# Shaping a minibinder against enoyl-(acyl carrier protein) reductase

A lone tryptophan sat in a loop of our target, enoyl-(acyl carrier protein) reductase, just ahead of a short hydrophobic helix. The surrounding site also offered a strand and several more helices to a 94-residue minibinder.

The target sequence was: MEKITASQLHKTFETNIYPYFYITKAALPYLNEGDAIINTSSVTAYRGSEHLADYASTKGAIVSFTRSLSSMLAKRKIRVNGVAPGPIWTPLIVASFDKVSDFGKDNPMERAGQPSEVGPAYVFLACEDSSYITGQFIHINGGELVGG

The binder began as: GPEEVIVGPYRVRRVPNPLDLSRELADGSIPLVQIARRGREAIIIEPPKQELSDEAVERLIELVKEAPDPERRLRYLARLVSEDSIRRIREALR

Here is the predicted structure of the unmutated complex.
């Protein structure tokens, strides 16, 4: 907390949460019945983060935004859901962390997931197979039991 | 023409056949937002490409050299990191 400057905080929110509002506002006039929006949050929205409180806070904002938007668009029959990934092996993990050997080892499955293990959730939430699902998040995190 | 446009710092692209969406996402891109048009295209919004430190570039060079298919790995990275960073990685592999 004490290391987060006002400038860093503004940039984090501008980068990670403001675009959801801008993109959604721009897209809404072009959406029709049966269309869907899928937002990406994070396990940190639910678990918190010891080291990235500003980032985790923006991910919590995405959860609230998704649920608000689903309520607003329900009458238009536009579903709004999200995916909350846990640790996922992307090439950038090696680049971003000093110690990668423990990445994802602290969940019940004792590993990080692969991008191919996250992608299917986006497909499912985009198609008619999820027609009764709105305002919800699919948690893909290797077994961490977090809320909502 | 390209299927991708830049909107502010964000990259926006169309997926014309939504049945291919799982394949598009499995190639390593995790979107910020997906807008799925019923029976039509999906629109994917992705974060800006990341600038890497010298240390991160060095680590990625080694990972690409060890990959079974280095060119495929480079294609994934090109979607995630800056032009300068990918150029440096590609040069180190020659």
């Amino acid at each position: 907390m004490e290391k987060i400057t006002a400038s860093q905080l503004h940039k984090t929110f501008e980068t990670n949460i403001y675009p959801y509002f801008y993109i959604t506002k721009a897209a809404l006039p072009y959406l029709n019945e049966g269309d869907a929006i899928i937002n990406t949050s994070s396990v940190t929205a639910y678990r918190g983060s010891e080291h990235l409180a500003d980032y985790a806070s923006t991910k919590g904002a995405i959860v609230s935004f998704t649920r608000s938007l689903s309520s607003m668009l329900a009458k238009r029959k536009i579903r709004v859901n999200g995916v909350a990934p846990g640790p996922i092996w992307t090439p950038l993990i090696v680049a971003s962390f000093d110690k990668v050997s423990d990445f994802g080892k602290d969940n019940p499955m004792e590993r990080a997931g692969q991008p191919s293990e996250v992608g299917p959730a986006y497909v499912f939430l985009a198609c008619e197979d999820s027609s009764y699902i709105t305002g919800q998040f699919i948690h893909i995190n290797g077994g961490e039991l977090v809320g909502g | 023409g390209p299927e991708e446009v830049i909107v502010g710092p964000y990259r926006v692209r169309r997926v014309p056949n939504p049945l291919d969406l799982s394949r598009e996402l499995a190639d390593g891109s995790i979107p910020l937002v997906q807008i799925a048009r019923r029976g039509r295209e999906a629109i994917i919004i992705e974060p800006p490409k990341q600038e890497l430190s010298d240390e991160a570039v060095e680590r990625l060079i080694e990972l690409v050299k060890e990959a079974p298919d280095p060119e495929r790995r480079l294609r994934y990275l090109a979607r995630l990191v800056s032009e300068d960073s990918i150029r440096r990685i590609r040069e180190a592999l020659r």

Every structure here was computed, and every effect on binding came from a calculation rather than an experiment. A script chose the mutations, always in the binder, and applied them to the parent sequence, meaning the best design so far.

## Variant 1

We began with leucine 25 to methionine, in the binder's first helix. The leucine lay against target Gly119 and Tyr122.

Per the model, this mutation probably did not alter affinity. Methionine kept both partners and reached target Val118, and binder Ser22 gained a contact, but binder Leu21 and Ala26 lost theirs. The trade appeared even, and the starting design remained the parent.

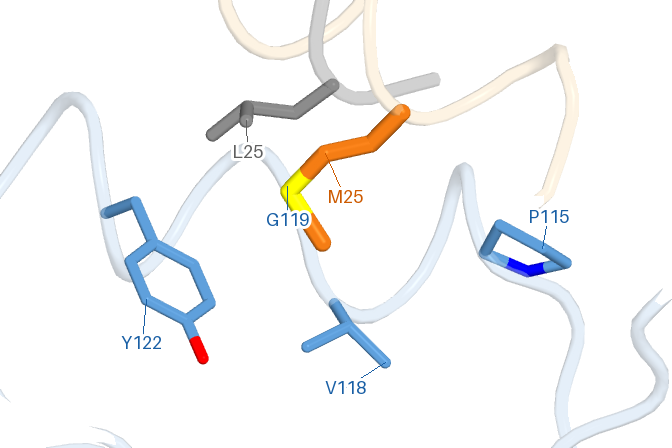
Leucine 25 to methionine is shown with the old side chain gray, the new one orange, and target Pro115, Val118, Gly119 and Tyr122 blue. Throughout, dashed lines are the polar contacts of just the one model drawn; the discussion ignores those that don't recur across predictions.

## Variant 2

Next came glutamine 34 to serine and arginine 38 to proline. Gln34, in the binder's third strand, paired backbones with target Ile38 and hydrogen-bonded to target Tyr122's backbone. The arginine, in a loop, touched target Gly34, hydrogen-bonded to Asp35 and formed a salt bridge with Glu128.

Predicted binding was on par with that of the parent sequence, which we kept. The target's Ile38 and Gly34 stayed engaged, while those other bonds disappeared, suggesting that they contributed little.

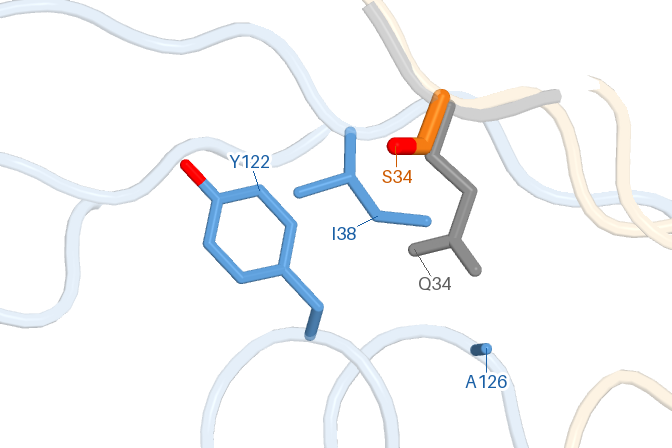
Glutamine 34 to serine is shown beside target Ile38, Tyr122 and Ala126.

## Variant 3

Leucine 77 to methionine changed a residue in the binder's third helix that rested on target Pro91.

In this variant, the binder's modelled hold was essentially unchanged, and the parent stayed. Methionine touched target Leu92 as well as Pro91, while binder Tyr10 lost a hydrogen bond. Either hydrophobic side chain seemed adequate.

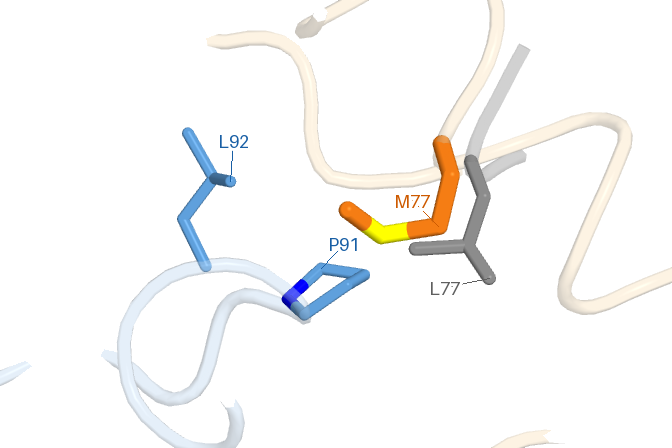
Leucine 77 to methionine is shown against target Pro91 and Leu92.

## Variant 4

Arginine 37 to methionine came with arginine 59 to tyrosine. Binder Arg37, on the third strand, made a salt bridge with target Asp35; Arg59, on the second helix, hydrogen-bonded to target Phe97's backbone.

With these mutations, the complex was predicted to be less stable, and we dropped them. No reliable pose emerged. Losing the arginines' polar contacts may have mattered, but neither mutation could be singled out.

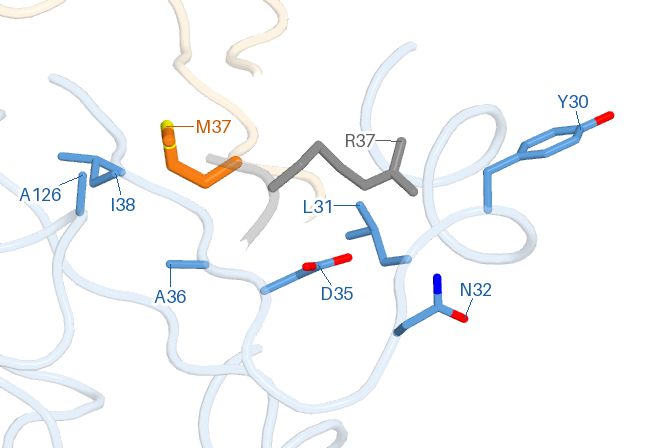
Arginine 37 to methionine is shown near target Tyr30, Asp35 and Ala36.

## Variant 5

This variant combined isoleucine 30 to phenylalanine, arginine 37 to tyrosine and isoleucine 45 to tyrosine. Binder Ile30, in a loop, touched target Ile88 and Tyr122; Arg37 paired with target Asp35; and Ile45, on the fourth strand, met target Ile23.

We expected binding to be far weaker than the parent's, given the calculation, and kept none of them. The binder could not be placed with confidence, so crowding by the new rings was only a guess.

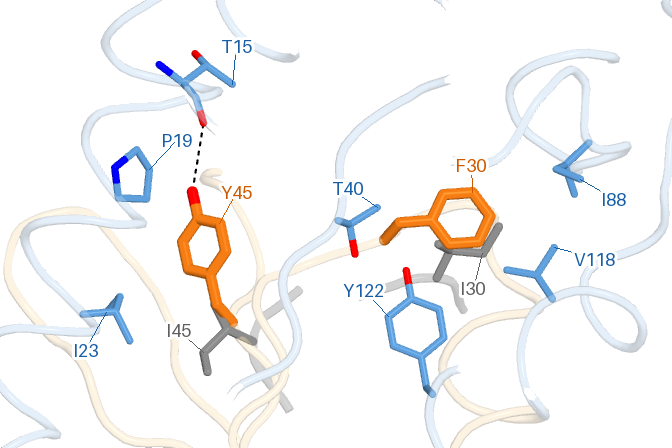
Isoleucine 30 to phenylalanine and isoleucine 45 to tyrosine are shown with target Ile23, Ile88 and Tyr122.

## Variant 6

Here we had leucine 32 to valine, leucine 60 to lysine and leucine 80 to isoleucine. Binder Leu32, on the third strand, hydrogen-bonded through its backbone to target Tyr20 and Thr40. The other leucines, both helical, rested on target Ala95 and Pro91, respectively.

According to the model, the combination probably lowered affinity, so the parent stood. The binder shifted: Val32 lost the bond to target Tyr20, Ile80 moved to target Leu92, and Lys60 found no steady partner. A charge facing that hydrophobic helix was one plausible cause.

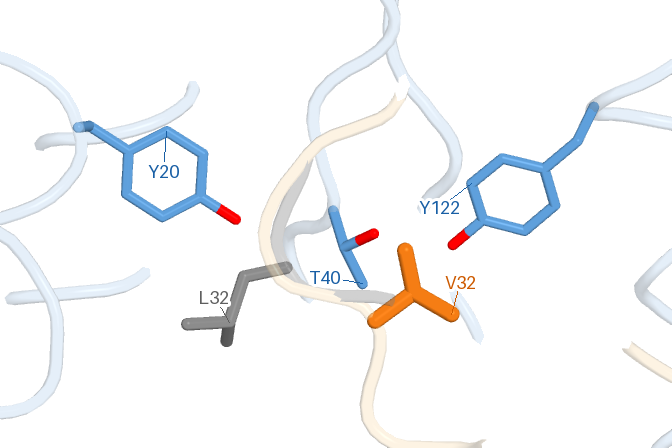
Leucine 32 to valine is shown with target Tyr20, Thr40 and Tyr122.

## Variant 7

Alanine 26 to phenylalanine joined leucine 32 to glutamine and leucine 60 to valine. The alanine, in the first helix, touched target Ser116; Leu32 bonded to target Tyr20 and Thr40; Leu60 met target Ala95.

Computed binding was worse than that of the parent sequence, which we retained. Phe26 added target Gly119 and Pro120, and Gln32 preserved the backbone bonds, but Val60 only grazed target Val94. Shortening that side chain may have cost more than the ring gained.

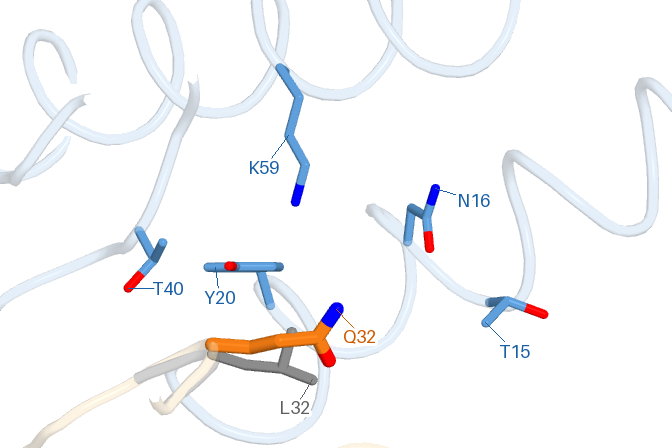
Leucine 32 to glutamine is shown near target Asn16, Tyr20 and Thr40.

## Variant 8

Glutamine 34 to tryptophan, isoleucine 35 to aspartate and isoleucine 45 to glycine all fell in binder strands. Gln34 paired with target Ile38, Ile35 brushed a hydrophobic patch around target Ala27, and Ile45 lay on target Ile23.

Once the binder acquired these, the modelled complex was less stable, and we discarded them. There was no trustworthy pose to inspect, though aspartate and glycine generally suit strands poorly.

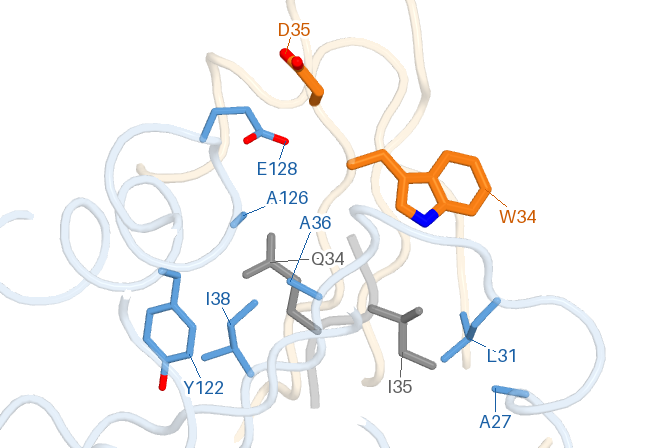
Glutamine 34 to tryptophan and isoleucine 35 to aspartate are laid onto the earlier design's pose, near target Ala27, Leu31, Ile38 and Tyr122.

## Variant 9

Proline 18 to leucine altered a first-helix residue that had no lasting contact with the target.

For this variant, binding was expected to be stronger than the parent's, and it became the parent sequence. Leu18 reached target Ala126 and Cys127. The pose shifted, bringing binder Ile30 to target Pro115 and binder Leu32 to target Tyr122, while some earlier contacts lapsed. The added hydrophobic reach probably supplied a new anchor.

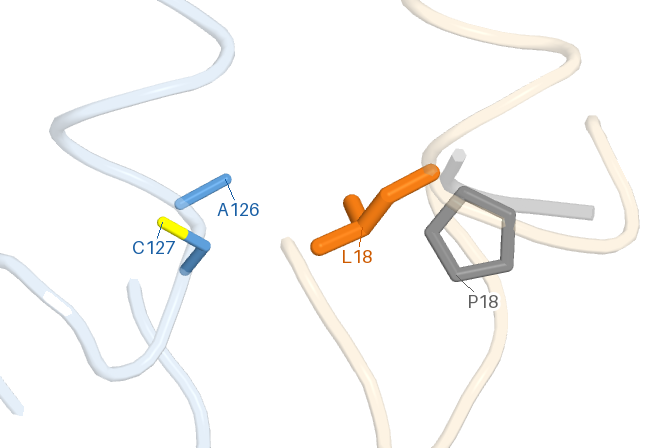
Proline 18 to leucine is shown beside target Ala126 and Cys127.

## Variant 10

Isoleucine 35 to tyrosine came with arginine 59 to tryptophan. In the new parent, binder Ile35 paired with target Ile38, while Arg59 bonded to target Ala95's backbone and formed a salt bridge with target Asp98.

The binder's predicted hold was much weaker, and neither mutation was kept. In a shifted pose, Tyr35 faced the patch around target Ala27, Trp59 lay on target Val94 and Val100, and binder Leu18 lost its contacts. Aromatic packing apparently could not replace what had been lost.

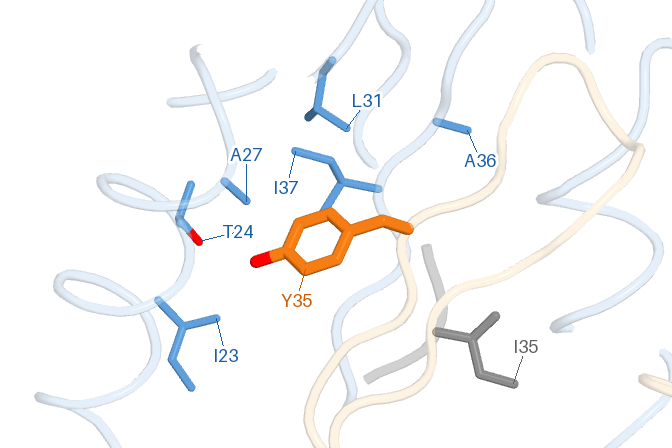
Isoleucine 35 to tyrosine is shown with the old binder laid onto the new pose, near target Ile23, Ala27, Leu31 and Ile37.

## Variant 11

Leucine 18 to alanine shortened the side chain touching target Ala126 and Cys127.

Per the model, this probably lowered affinity sharply, so leucine stayed. Alanine merely skimmed target Val123, and the binder moved, regaining some starting contacts while losing others. This single mutation supported the idea that position 18 needed hydrophobic reach.

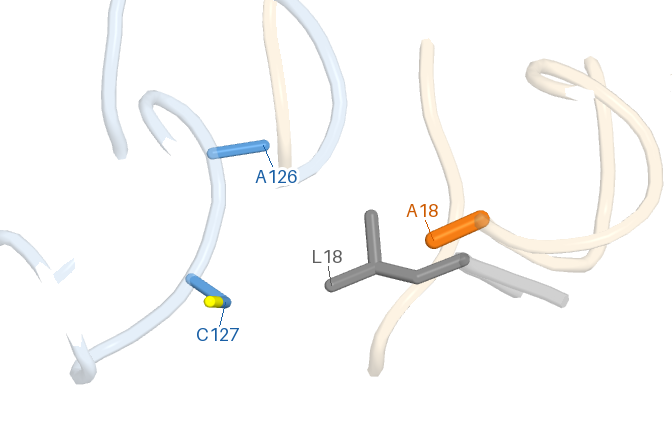
Leucine 18 to alanine is shown with target Ala126 and Cys127.

## Variant 12

We then saw leucine 25 to phenylalanine, arginine 37 to leucine and leucine 60 to glutamate. Binder Leu25 touched target Gly119 and Tyr122; Arg37 paired backbones with target Ala36 and bridged to target Glu128; Leu60 covered target Pro91 and Ala95.

Predicted binding was far worse than that of the parent sequence, which stood. Phe25 added target Val123, but Leu37 made only glancing contacts and Glu60 moved to target Val94. The lost arginine bonds and the charge beside a hydrophobic surface were both suspects.

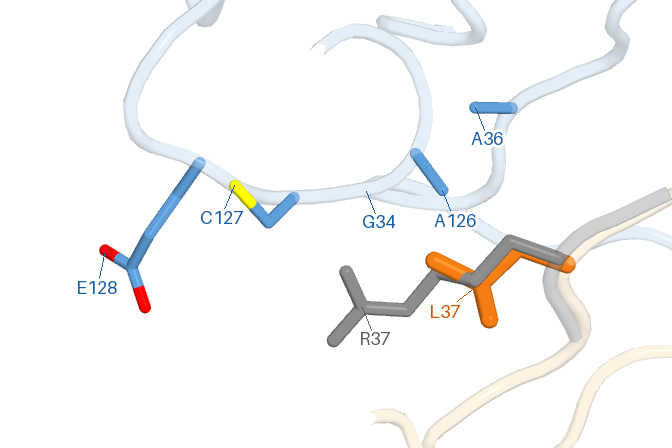
Arginine 37 to leucine is shown near target Ala36, Ala126 and Glu128.

## Variant 13

Glutamine 34 to threonine accompanied leucine 77 to alanine. In this parent, binder Gln34 hydrogen-bonded to target Thr24 and Asn39 and touched target Ile37; Leu77 rested on target Pro91.

With both mutations, the complex was computed to be more stable, and we carried them forward. The pose shifted, Thr34 paired backbones with target Ile38, and Ala77 still touched target Pro91. Threonine's branched side chain favors strands and may have settled this pairing, which serine had also made, without benefit, in an earlier parent. Neither mutation was tested alone.

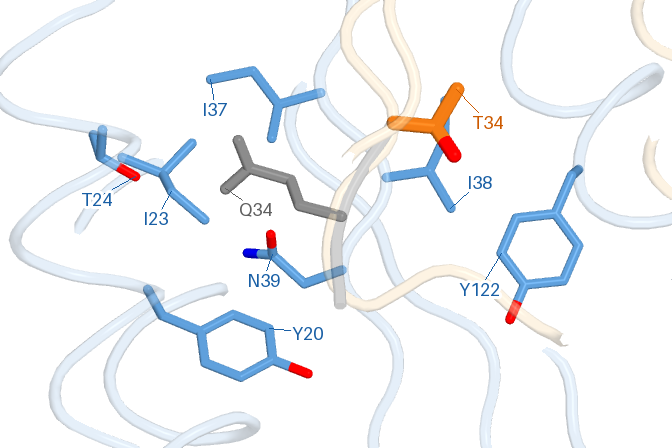
Glutamine 34 to threonine is shown with target Thr24, Ile37, Ile38 and Asn39.

## Variant 14

Valine 81 to glutamate changed a binder loop residue that lightly touched target Leu92.

Binding here was expected to be weaker than the parent's, so valine remained. Glu81 had no steady contact, and binder Gln50 and Leu80 both let go of target Leu92. The charge may have disturbed packing around that leucine.

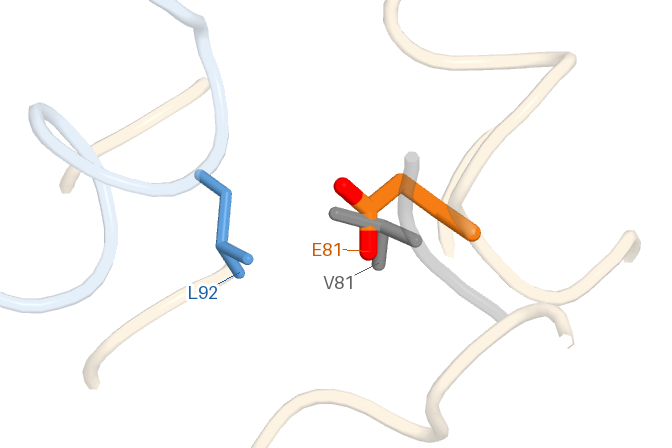
Valine 81 to glutamate is shown beside target Leu92.

## Variant 15

Leucine 60 to isoleucine came with arginine 73 to glutamine and alanine 77 to leucine. Binder Leu60 touched target Pro91 and Val94; in the third helix, Arg73 met target Trp89 and Ala77 met target Pro91.

The binder's modelled hold was stronger, making this the parent sequence. Ile60 and Leu77 kept their predecessors' partners, while Gln73 spanned target Trp89 and Pro91. Binder Leu63 also reached that proline, and binder Tyr76 and Arg59 gained hydrogen bonds to target Gln114 and Asp98, respectively. A closer fit around the proline seemed likely, though the credit belonged to the set.

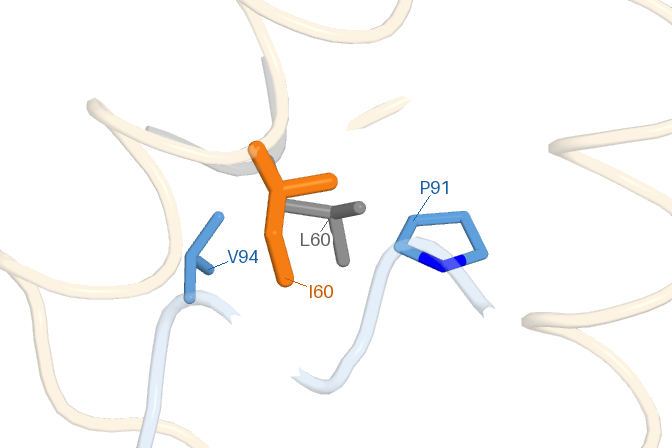
Leucine 60 to isoleucine is shown against target Pro91 and Val94.

## Variant 16

Glutamine 73 to phenylalanine replaced the residue lying across target Trp89 and Pro91.

By the model's account, this probably lowered affinity greatly, and glutamine stayed. Phe73 made no lasting contact, and the recent gains at binder Arg59, Leu63 and Tyr76 vanished. The rigid ring perhaps could not fit where flexible glutamine and arginine had.

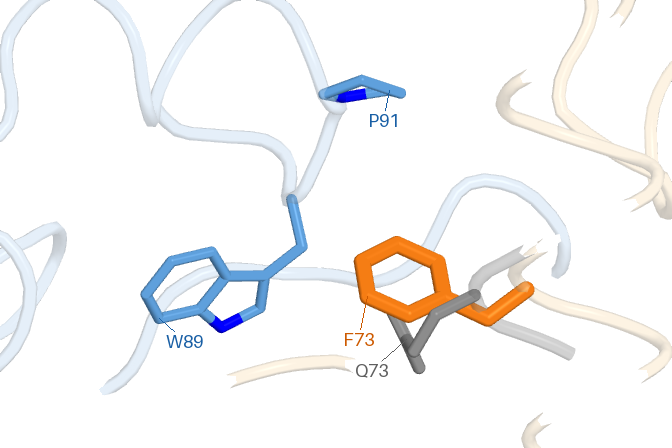
Glutamine 73 to phenylalanine is shown with target Trp89 and Pro91.

## What the target wanted

The best design was variant 15, predicted to bind far better than the start, with a confidently modelled interface. It carried proline 18 to leucine, glutamine 34 to threonine, leucine 60 to isoleucine and arginine 73 to glutamine; position 77 had returned to leucine.

Its sequence was: GPEEVIVGPYRVRRVPNLLDLSRELADGSIPLVTIARRGREAIIIEPPKQELSDEAVERIIELVKEAPDPERQLRYLARLVSEDSIRRIREALR

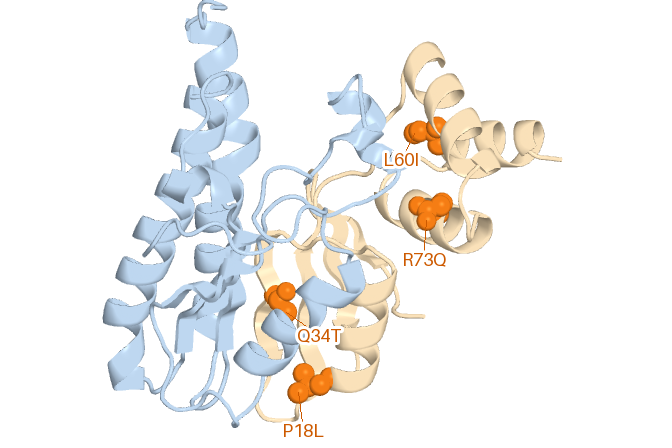
The whole final complex is shown with the target pale blue, the binder pale orange, and side chains that differ from the start as orange spheres.

The predictions favored a binder strand whose positions 32, 34 and 36 paired backbones with target Thr40, Ile38 and Ala36, with threonine at 34 in the best design. They favored leucine at binder 18, reaching target Cys127, and accepted leucine or methionine at 25 against target Tyr122.

Around target Trp89 and Pro91, they favored aliphatic side chains at binder 60, 63 and 77, alongside Tyr76 and a flexible glutamine at 73. The best design also kept binder Arg37 and Arg59 opposite target Asp35 and Asp98.

The clearest things to avoid, each tested alone, were alanine at binder 18, phenylalanine at 73 and glutamate at 81. Less certainly, because those mutations came in groups, the predictions disfavored a charge at binder 60 and the loss of arginine at 37 or 59.